# Reading a minibinder interface on a halobacterial output domain

The target was a halobacterial output domain-containing protein from Halobacteria, possibly a single domain of a longer chain.

Target sequence: MDEDETADSSAGEGEDPTAIRSLAVSPEDVVDAFVYTRENPGTAVLRVTPPFHGRMRARLHVYRTDDTRATGAVHCAPADFLADELVDSYPTLEEHAGRPEAETESESEIEDERDEPDSDPDRIHEAYTAALEAWRERARESIVESVVLEAGECRTDVDVKRVG

The binder was a 66-residue minibinder.

Starting sequence: GPPFFLGDKEITKKDMLELFEKLKNNKKFLKLLKRFGITPKKMREGLKESYVYRDIFMYIVRRVLR

Backbone model:
């Protein structure tokens, strides 16, 4: 009989992420993590490290090798902090590229002599950059009020608090 | 301008030119270049002289390599 070894050490030692009730996040960190993940092969998350307690801070963390097994950290996907419609509205460069060539072939040969400025790479890039900055600003203002934390088989709803 | 990254690896202008030579016959890469109205020759020249072309190039590369 190992009563002492079966003591609920996870409840007393802060290794249990279900102890978390709120996460403080920087809206800029959330947006930066989201944009990084969409634009790079690596992954950016909001990371919480043990010991866990009711009020935790999640911070931007960029990685290639997942260290959660070694550290006990919890990773939160940045998209979980944003409304679906905001995630779905993330700008693309293609939106500013003008008409697809297949649609404009022989039908507008003369009209193409007066080329549209928006087919210029510099103008396409400028429009995309402006759209992305506007999206970033909207996203920073629209962080969700709660997220679900998943750690192993545990799922817990936590409040989101904004810092900075 | 600001440095470019592919994951945690900084990608220099020299690296971009090397990547271009590896991708210049890749079908997806060429389709995206054509969508933006950029010939392969113009992209190669732009990588040397223009931040805008380097930024567009990295945008395309991230989509091709994913």

The site spanned target residues Y36 to G42, V62 to R64, T92 to A97 and S119 to Y128, a mixture of helix, loop and a little strand. Every structure and binding effect described here was computed, and none was measured. Each mutant was built on and compared with the best design so far, called the reference. Substitutions always refer to binder residues.

## Y53->A + I56->L

In binder helix 4, Y53 lay against target P121, and I56 against target L93, P121 and H125. This mutant came out far behind in the prediction, with no reliable placement on the target. Removing the ring or reshaping the branched side chain may have spoiled the fit around P121.

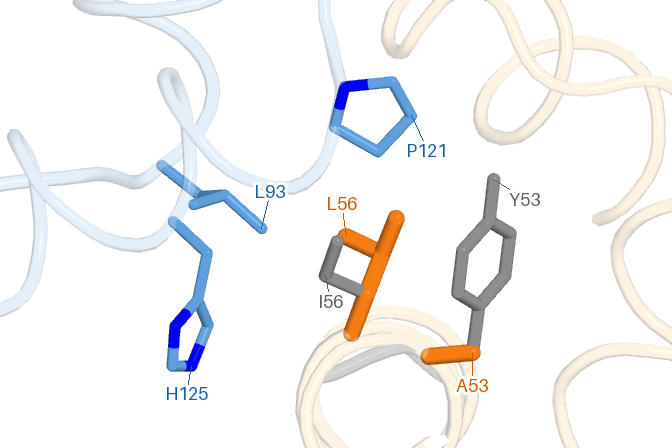
Y53->A + I56->L laid onto the reference pose by target L93, P121 and H125, with old side chains gray, new ones orange and target residues blue. Here and below, any dashes link polar atoms that lie close in one sampled model; the text counts only contacts that most of the models share.

## D55->M

D55, also in helix 4, touched and hydrogen-bonded to target H125. Methionine was predicted to destabilize the complex greatly, leaving the binding mode uncertain. Its thioether is a poor substitute for a carboxylate as a partner for histidine.

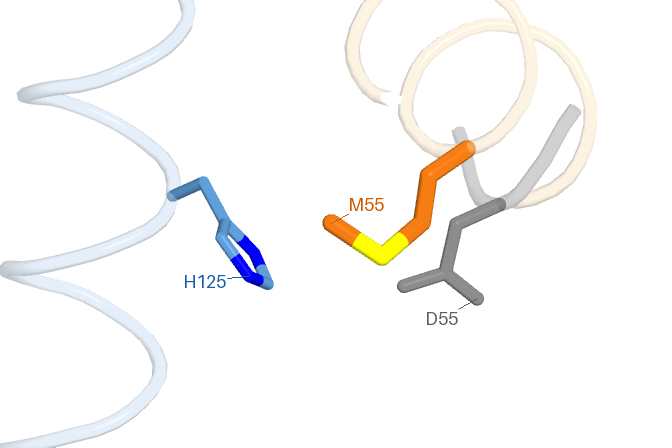
D55->M beside target H125.

## F5->Y + F36->Y

Binder loop residue F5 only grazed target N40, while F36 in helix 2 rested on target L93, E94 and A97. The pair fell far behind in the prediction, and no dependable pose emerged. Each ring gained a hydroxyl, which seemed harder to accommodate at the closely packed position 36.

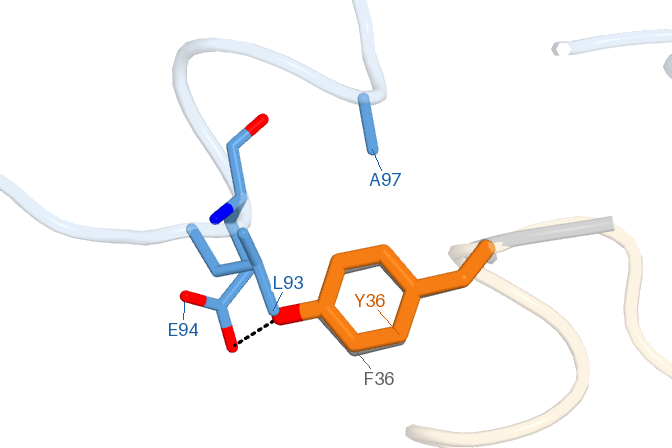
F36->Y with target L93, E94 and A97.

## F36->R + I38->L

Binder F36 covered target L93, E94 and A97, and the nearby loop residue I38 met target P121. A large predicted destabilization followed, without a trustworthy pose. A charge on this largely nonpolar patch could have been costly, though leucine's different branching may also have mattered.

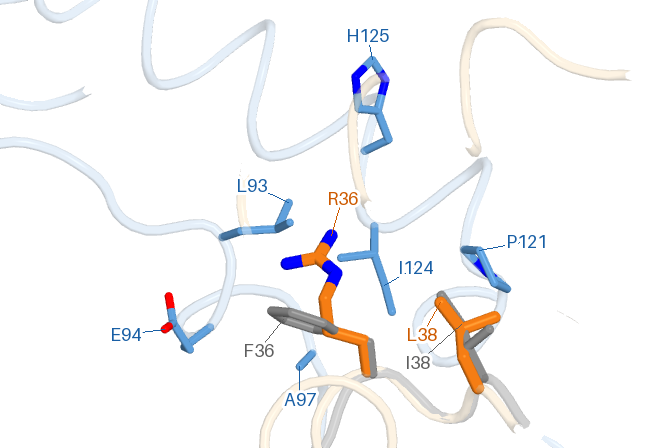
F36->R + I38->L laid onto the reference pose near target L93, E94, A97, P121, I124 and H125.

## F4->Y + R62->V

Binder loop residue F4 had no consistent partner. R62 in helix 4 leaned on target E39 and hydrogen-bonded to its backbone. The mutant came out far ahead in the prediction and became the reference.

Y4 likewise lacked steady contact, but V62 nestled against target E39 and N40. Elsewhere, binder R35 reached target P100 and made a backbone hydrogen bond to target S119, while binder F36 reached target I124. Compact valine may have let the whole binder settle better, although the substitutions were not separated.

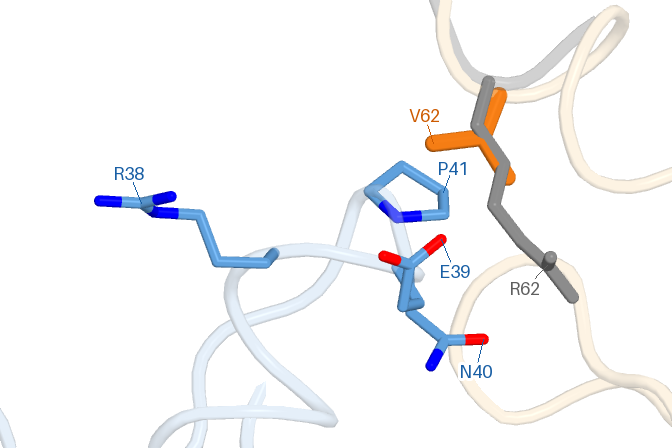
R62->V beside target R38, E39, N40 and P41.

## Y59->I

Y59 in helix 4 contacted target L93, E94 and Y128, and hydrogen-bonded to E94 and the L93 backbone. Isoleucine was predicted to destabilize the complex severely, and its pose was unresolved. It probably could replace neither the broad ring nor the hydroxyl.

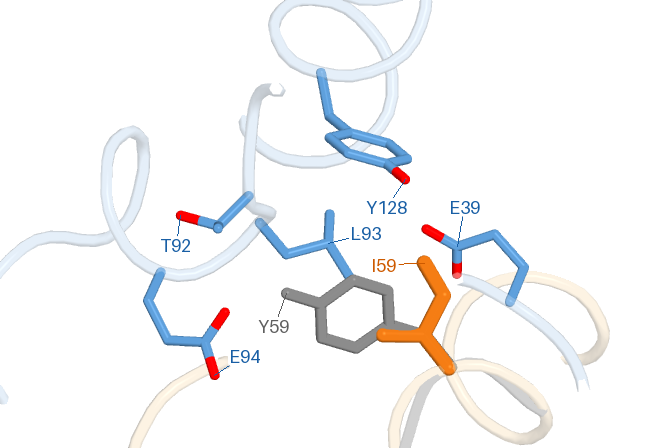
Y59->I laid onto the reference pose among target E39, T92, L93, E94 and Y128.

## L6->M + R63->Y

Binder loop residue L6 touched target P41, and R63 in helix 4 formed a salt bridge with target E39. The prediction put this mutant far behind, with no convincing pose. Losing the charge pair was a plausible cause, but methionine could have contributed.

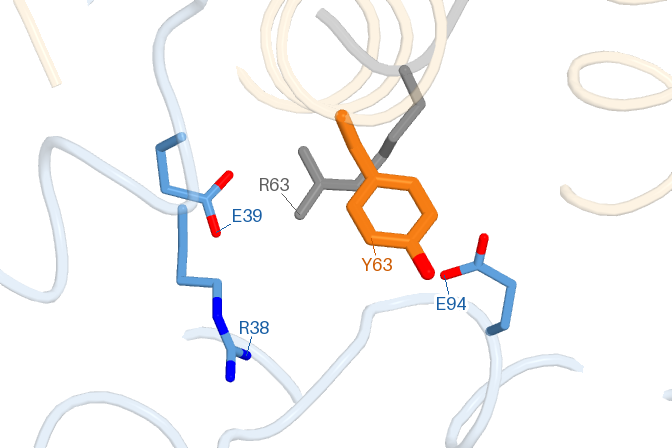
R63->Y laid onto the reference pose near target R38, E39 and E94.

## R35->L

R35 in helix 2 lay along target E94, A97 and P100 and hydrogen-bonded to the E94 backbone, while its own backbone bonded to target S119. Leucine was predicted to stabilize the complex and was carried forward.

L35 kept the E94 and A97 packing and the S119 bond. Binder F5 gained a backbone hydrogen bond to target N40, while binder R66 lost its bond to the target R38 backbone. Leucine perhaps supplied the useful nonpolar surface with less flexibility to restrain.

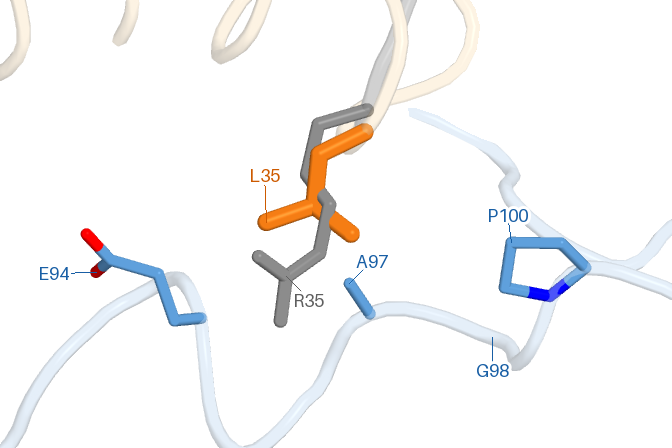
R35->L with target E94, A97, G98 and P100.

## F36->Y

Binder F36 now sat against target L93, E94, A97 and I124. On its own, tyrosine came out far behind in the prediction and gave no credible pose. The patch apparently lacked room or a polar partner for the hydroxyl.

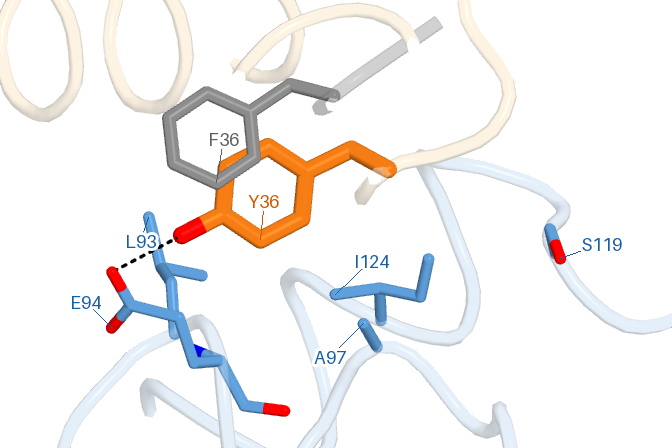
F36->Y among target L93, E94, A97, S119 and I124.

## F36->Y + D55->M

This mutant altered both binder F36, on the target patch around L93, and binder D55, which bonded to target H125. It was predicted to be strongly destabilizing and could not be placed with confidence. That agreed with each substitution's earlier behavior alone.

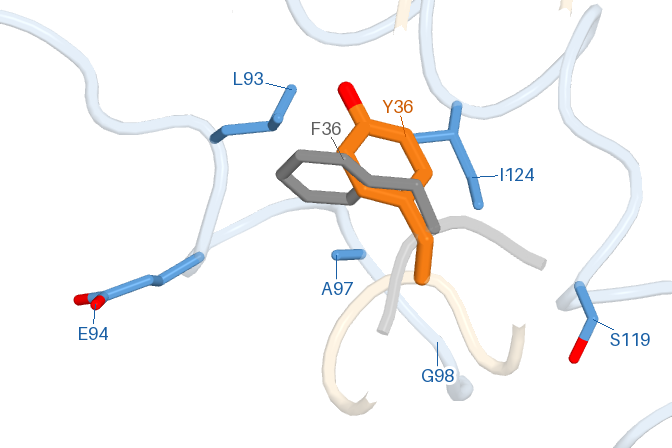
F36->Y near target L93, E94, A97, G98, S119 and I124.

## Y4->Q + I11->T

Among the binder's loop residues, Y4 brushed target E39 and N40, and I11 touched target P41. The mutant came out level in the prediction, so the reference stayed.

Q4 skimmed target Y36 and N40, and T11 had no lasting contact. Binder L6 left target P41, and binder G7 lost its backbone bond to target Y36. These contacts seemed dispensable here, as did the ring at position 4.

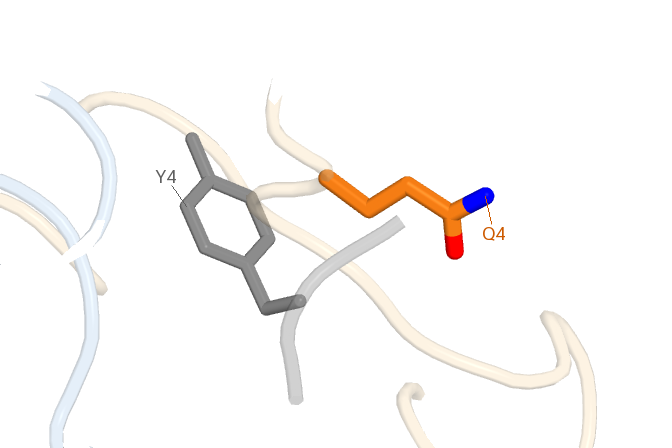
Y4->Q, with the old binder laid onto the new pose and no target residue close enough to draw.

## Y53->E + V62->S

Binder Y53 rested on target P121, and binder V62 on target N40 and P41. Together the substitutions were predicted to destabilize the complex greatly, with no reliable pose. Both made a packing side chain more polar, and either could have been responsible.

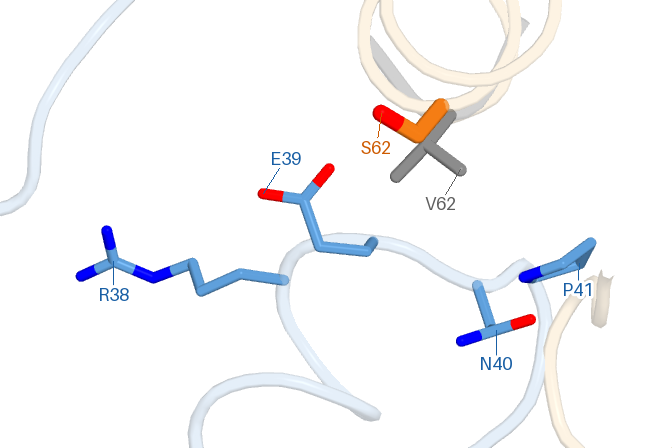
V62->S laid onto the reference pose by target R38, E39, N40 and P41.

## D55->M

Binder D55 still hydrogen-bonded to target H125 in the current reference. Methionine again came out behind in the prediction, though less drastically than before.

M55 touched H125 without the hydrogen bond, suggesting that packing alone was insufficient. The binder's loop also lost contacts: L6 with target P41, G7 with target Y36, and the D8 salt bridge with target R64.

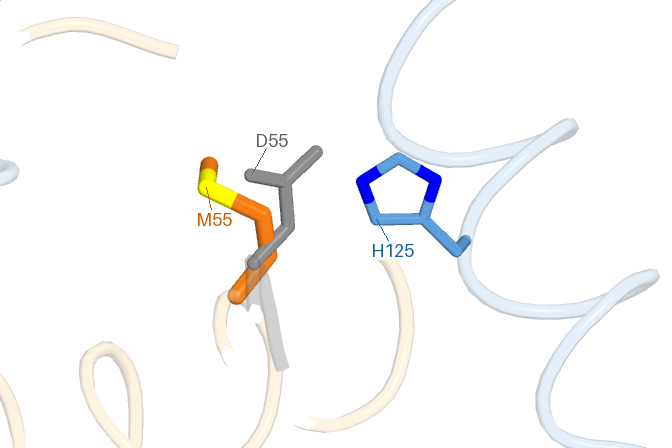
D55->M next to target H125.

## I38->M + V62->R

Binder I38 contacted target P121, and binder V62 contacted target N40 and P41. The prediction placed the mutant far behind.

M38 still met P121, and R62 regained its bond to the target E39 backbone. However, binder F5 and L35 lost their backbone bonds to target N40 and S119, and binder L32 left target E94. This fitted the idea that arginine at 62 hindered seating, though methionine's share was unknown.

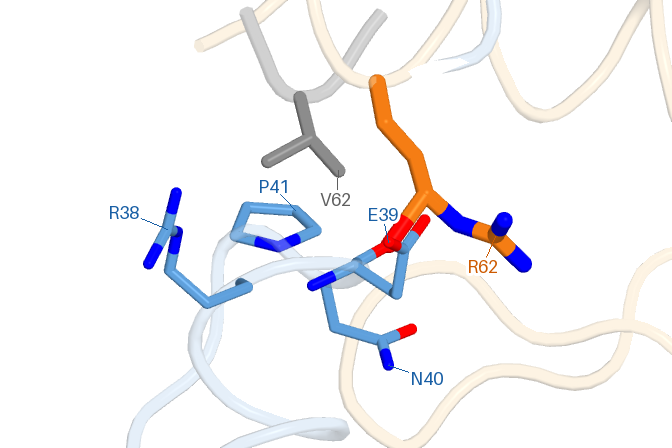
V62->R beside target R38, E39, N40 and P41.

## F5->Y

Binder F5 lay against target Y36, with its backbone hydrogen-bonded to target Y36 and N40. Tyrosine left predicted stability essentially unchanged and was not retained. Y5 made the same contacts, so its hydroxyl apparently added nothing.

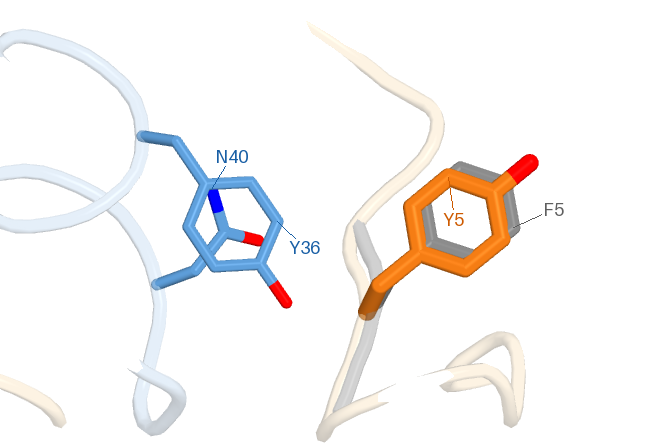
F5->Y with target Y36 and N40.

## F5->S + L6->N

Binder F5 held target Y36 and N40 through its backbone and packed against Y36, while binder L6 touched target P41. This pair came out ahead in the prediction and became the reference.

S5 kept the backbone bonds, added a side-chain hydrogen bond to target Y36, and paired backbone to backbone with target G42. N6 still touched P41. A small polar residue may have let the loop approach more closely, but neither substitution was tested alone.

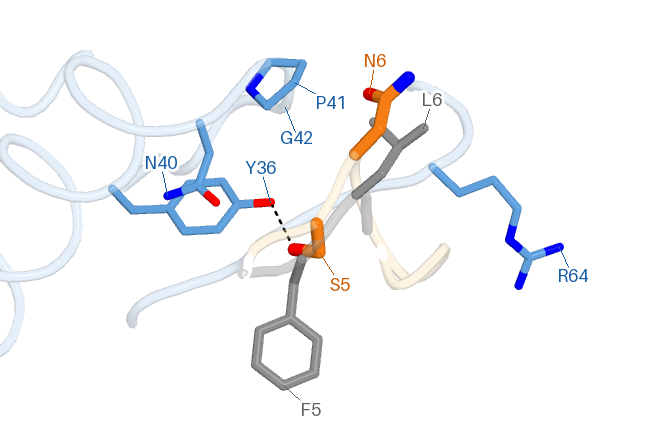
F5->S + L6->N near target Y36, N40, P41, G42 and R64.

## R63->W

Binder R63 now hydrogen-bonded to the target R38 backbone. Tryptophan was predicted to destabilize the complex sharply, leaving no well-defined pose. A rigid ring probably could not reproduce arginine's flexible, charged reach.

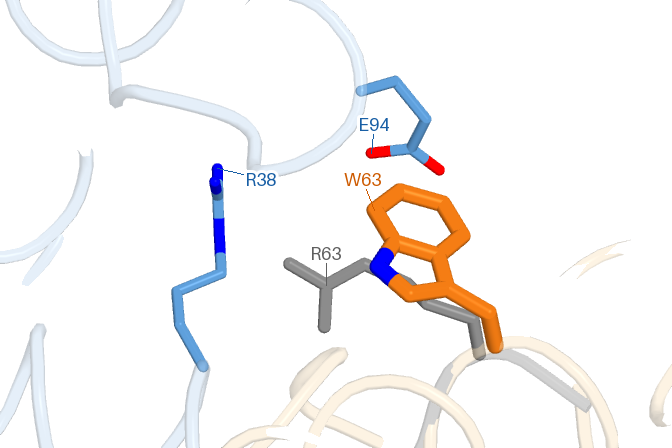
R63->W laid onto the reference pose near target R38 and E94.

## V52->H

V52 in helix 4 sat against target H125. Histidine finished far behind in the prediction, with its placement uncertain. The larger, polar ring may have crowded this contact.

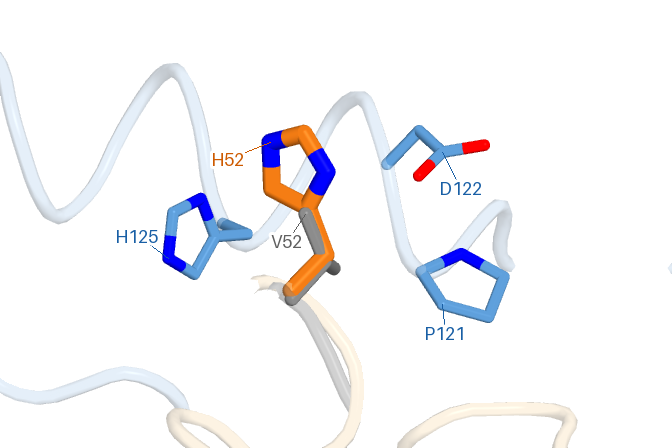
V52->H laid onto the reference pose by target P121, D122 and H125.

## The final design

The best design carried F4->Y + F5->S + L6->N + R35->L + R62->V. It came out far ahead of the start in the prediction, with a confidently modelled interface.

Final sequence: GPPYSNGDKEITKKDMLELFEKLKNNKKFLKLLKLFGITPKKMREGLKESYVYRDIFMYIVVRVLR

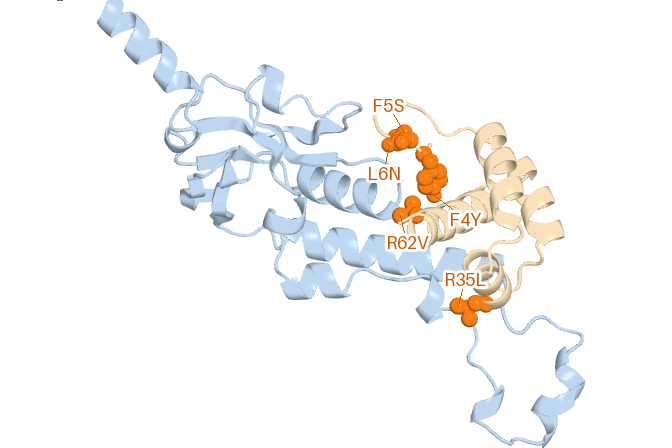
The final complex, with the target pale blue, the binder pale orange and side chains that differ from the start shown as orange spheres.

## What this target wants from a binder

The predictions favored a nonpolar core against target L93, A97, P121, I124 and H125. On the binder, this meant leucine at 35, phenylalanine at 36 and compact valine at 52. Binder I38, Y53 and I56 also belonged to that core, although they were only changed in pairs.

Specific polar partners were favored alongside it: binder D55 for target H125, binder Y59 for target L93 and E94, and binder R63 for target R38 or E39. Near target Y36 to G42, the preferred designs had valine at binder position 62 and serine and asparagine at 5 and 6, each introduced as part of a pair. Binder positions 4 and 11 appeared tolerant.

The predictions argued against tyrosine at binder position 36, histidine at 52, methionine at 55, isoleucine at 59 and tryptophan at 63. Less directly, they also disfavored arginine at 36 or 62 and tyrosine at 63.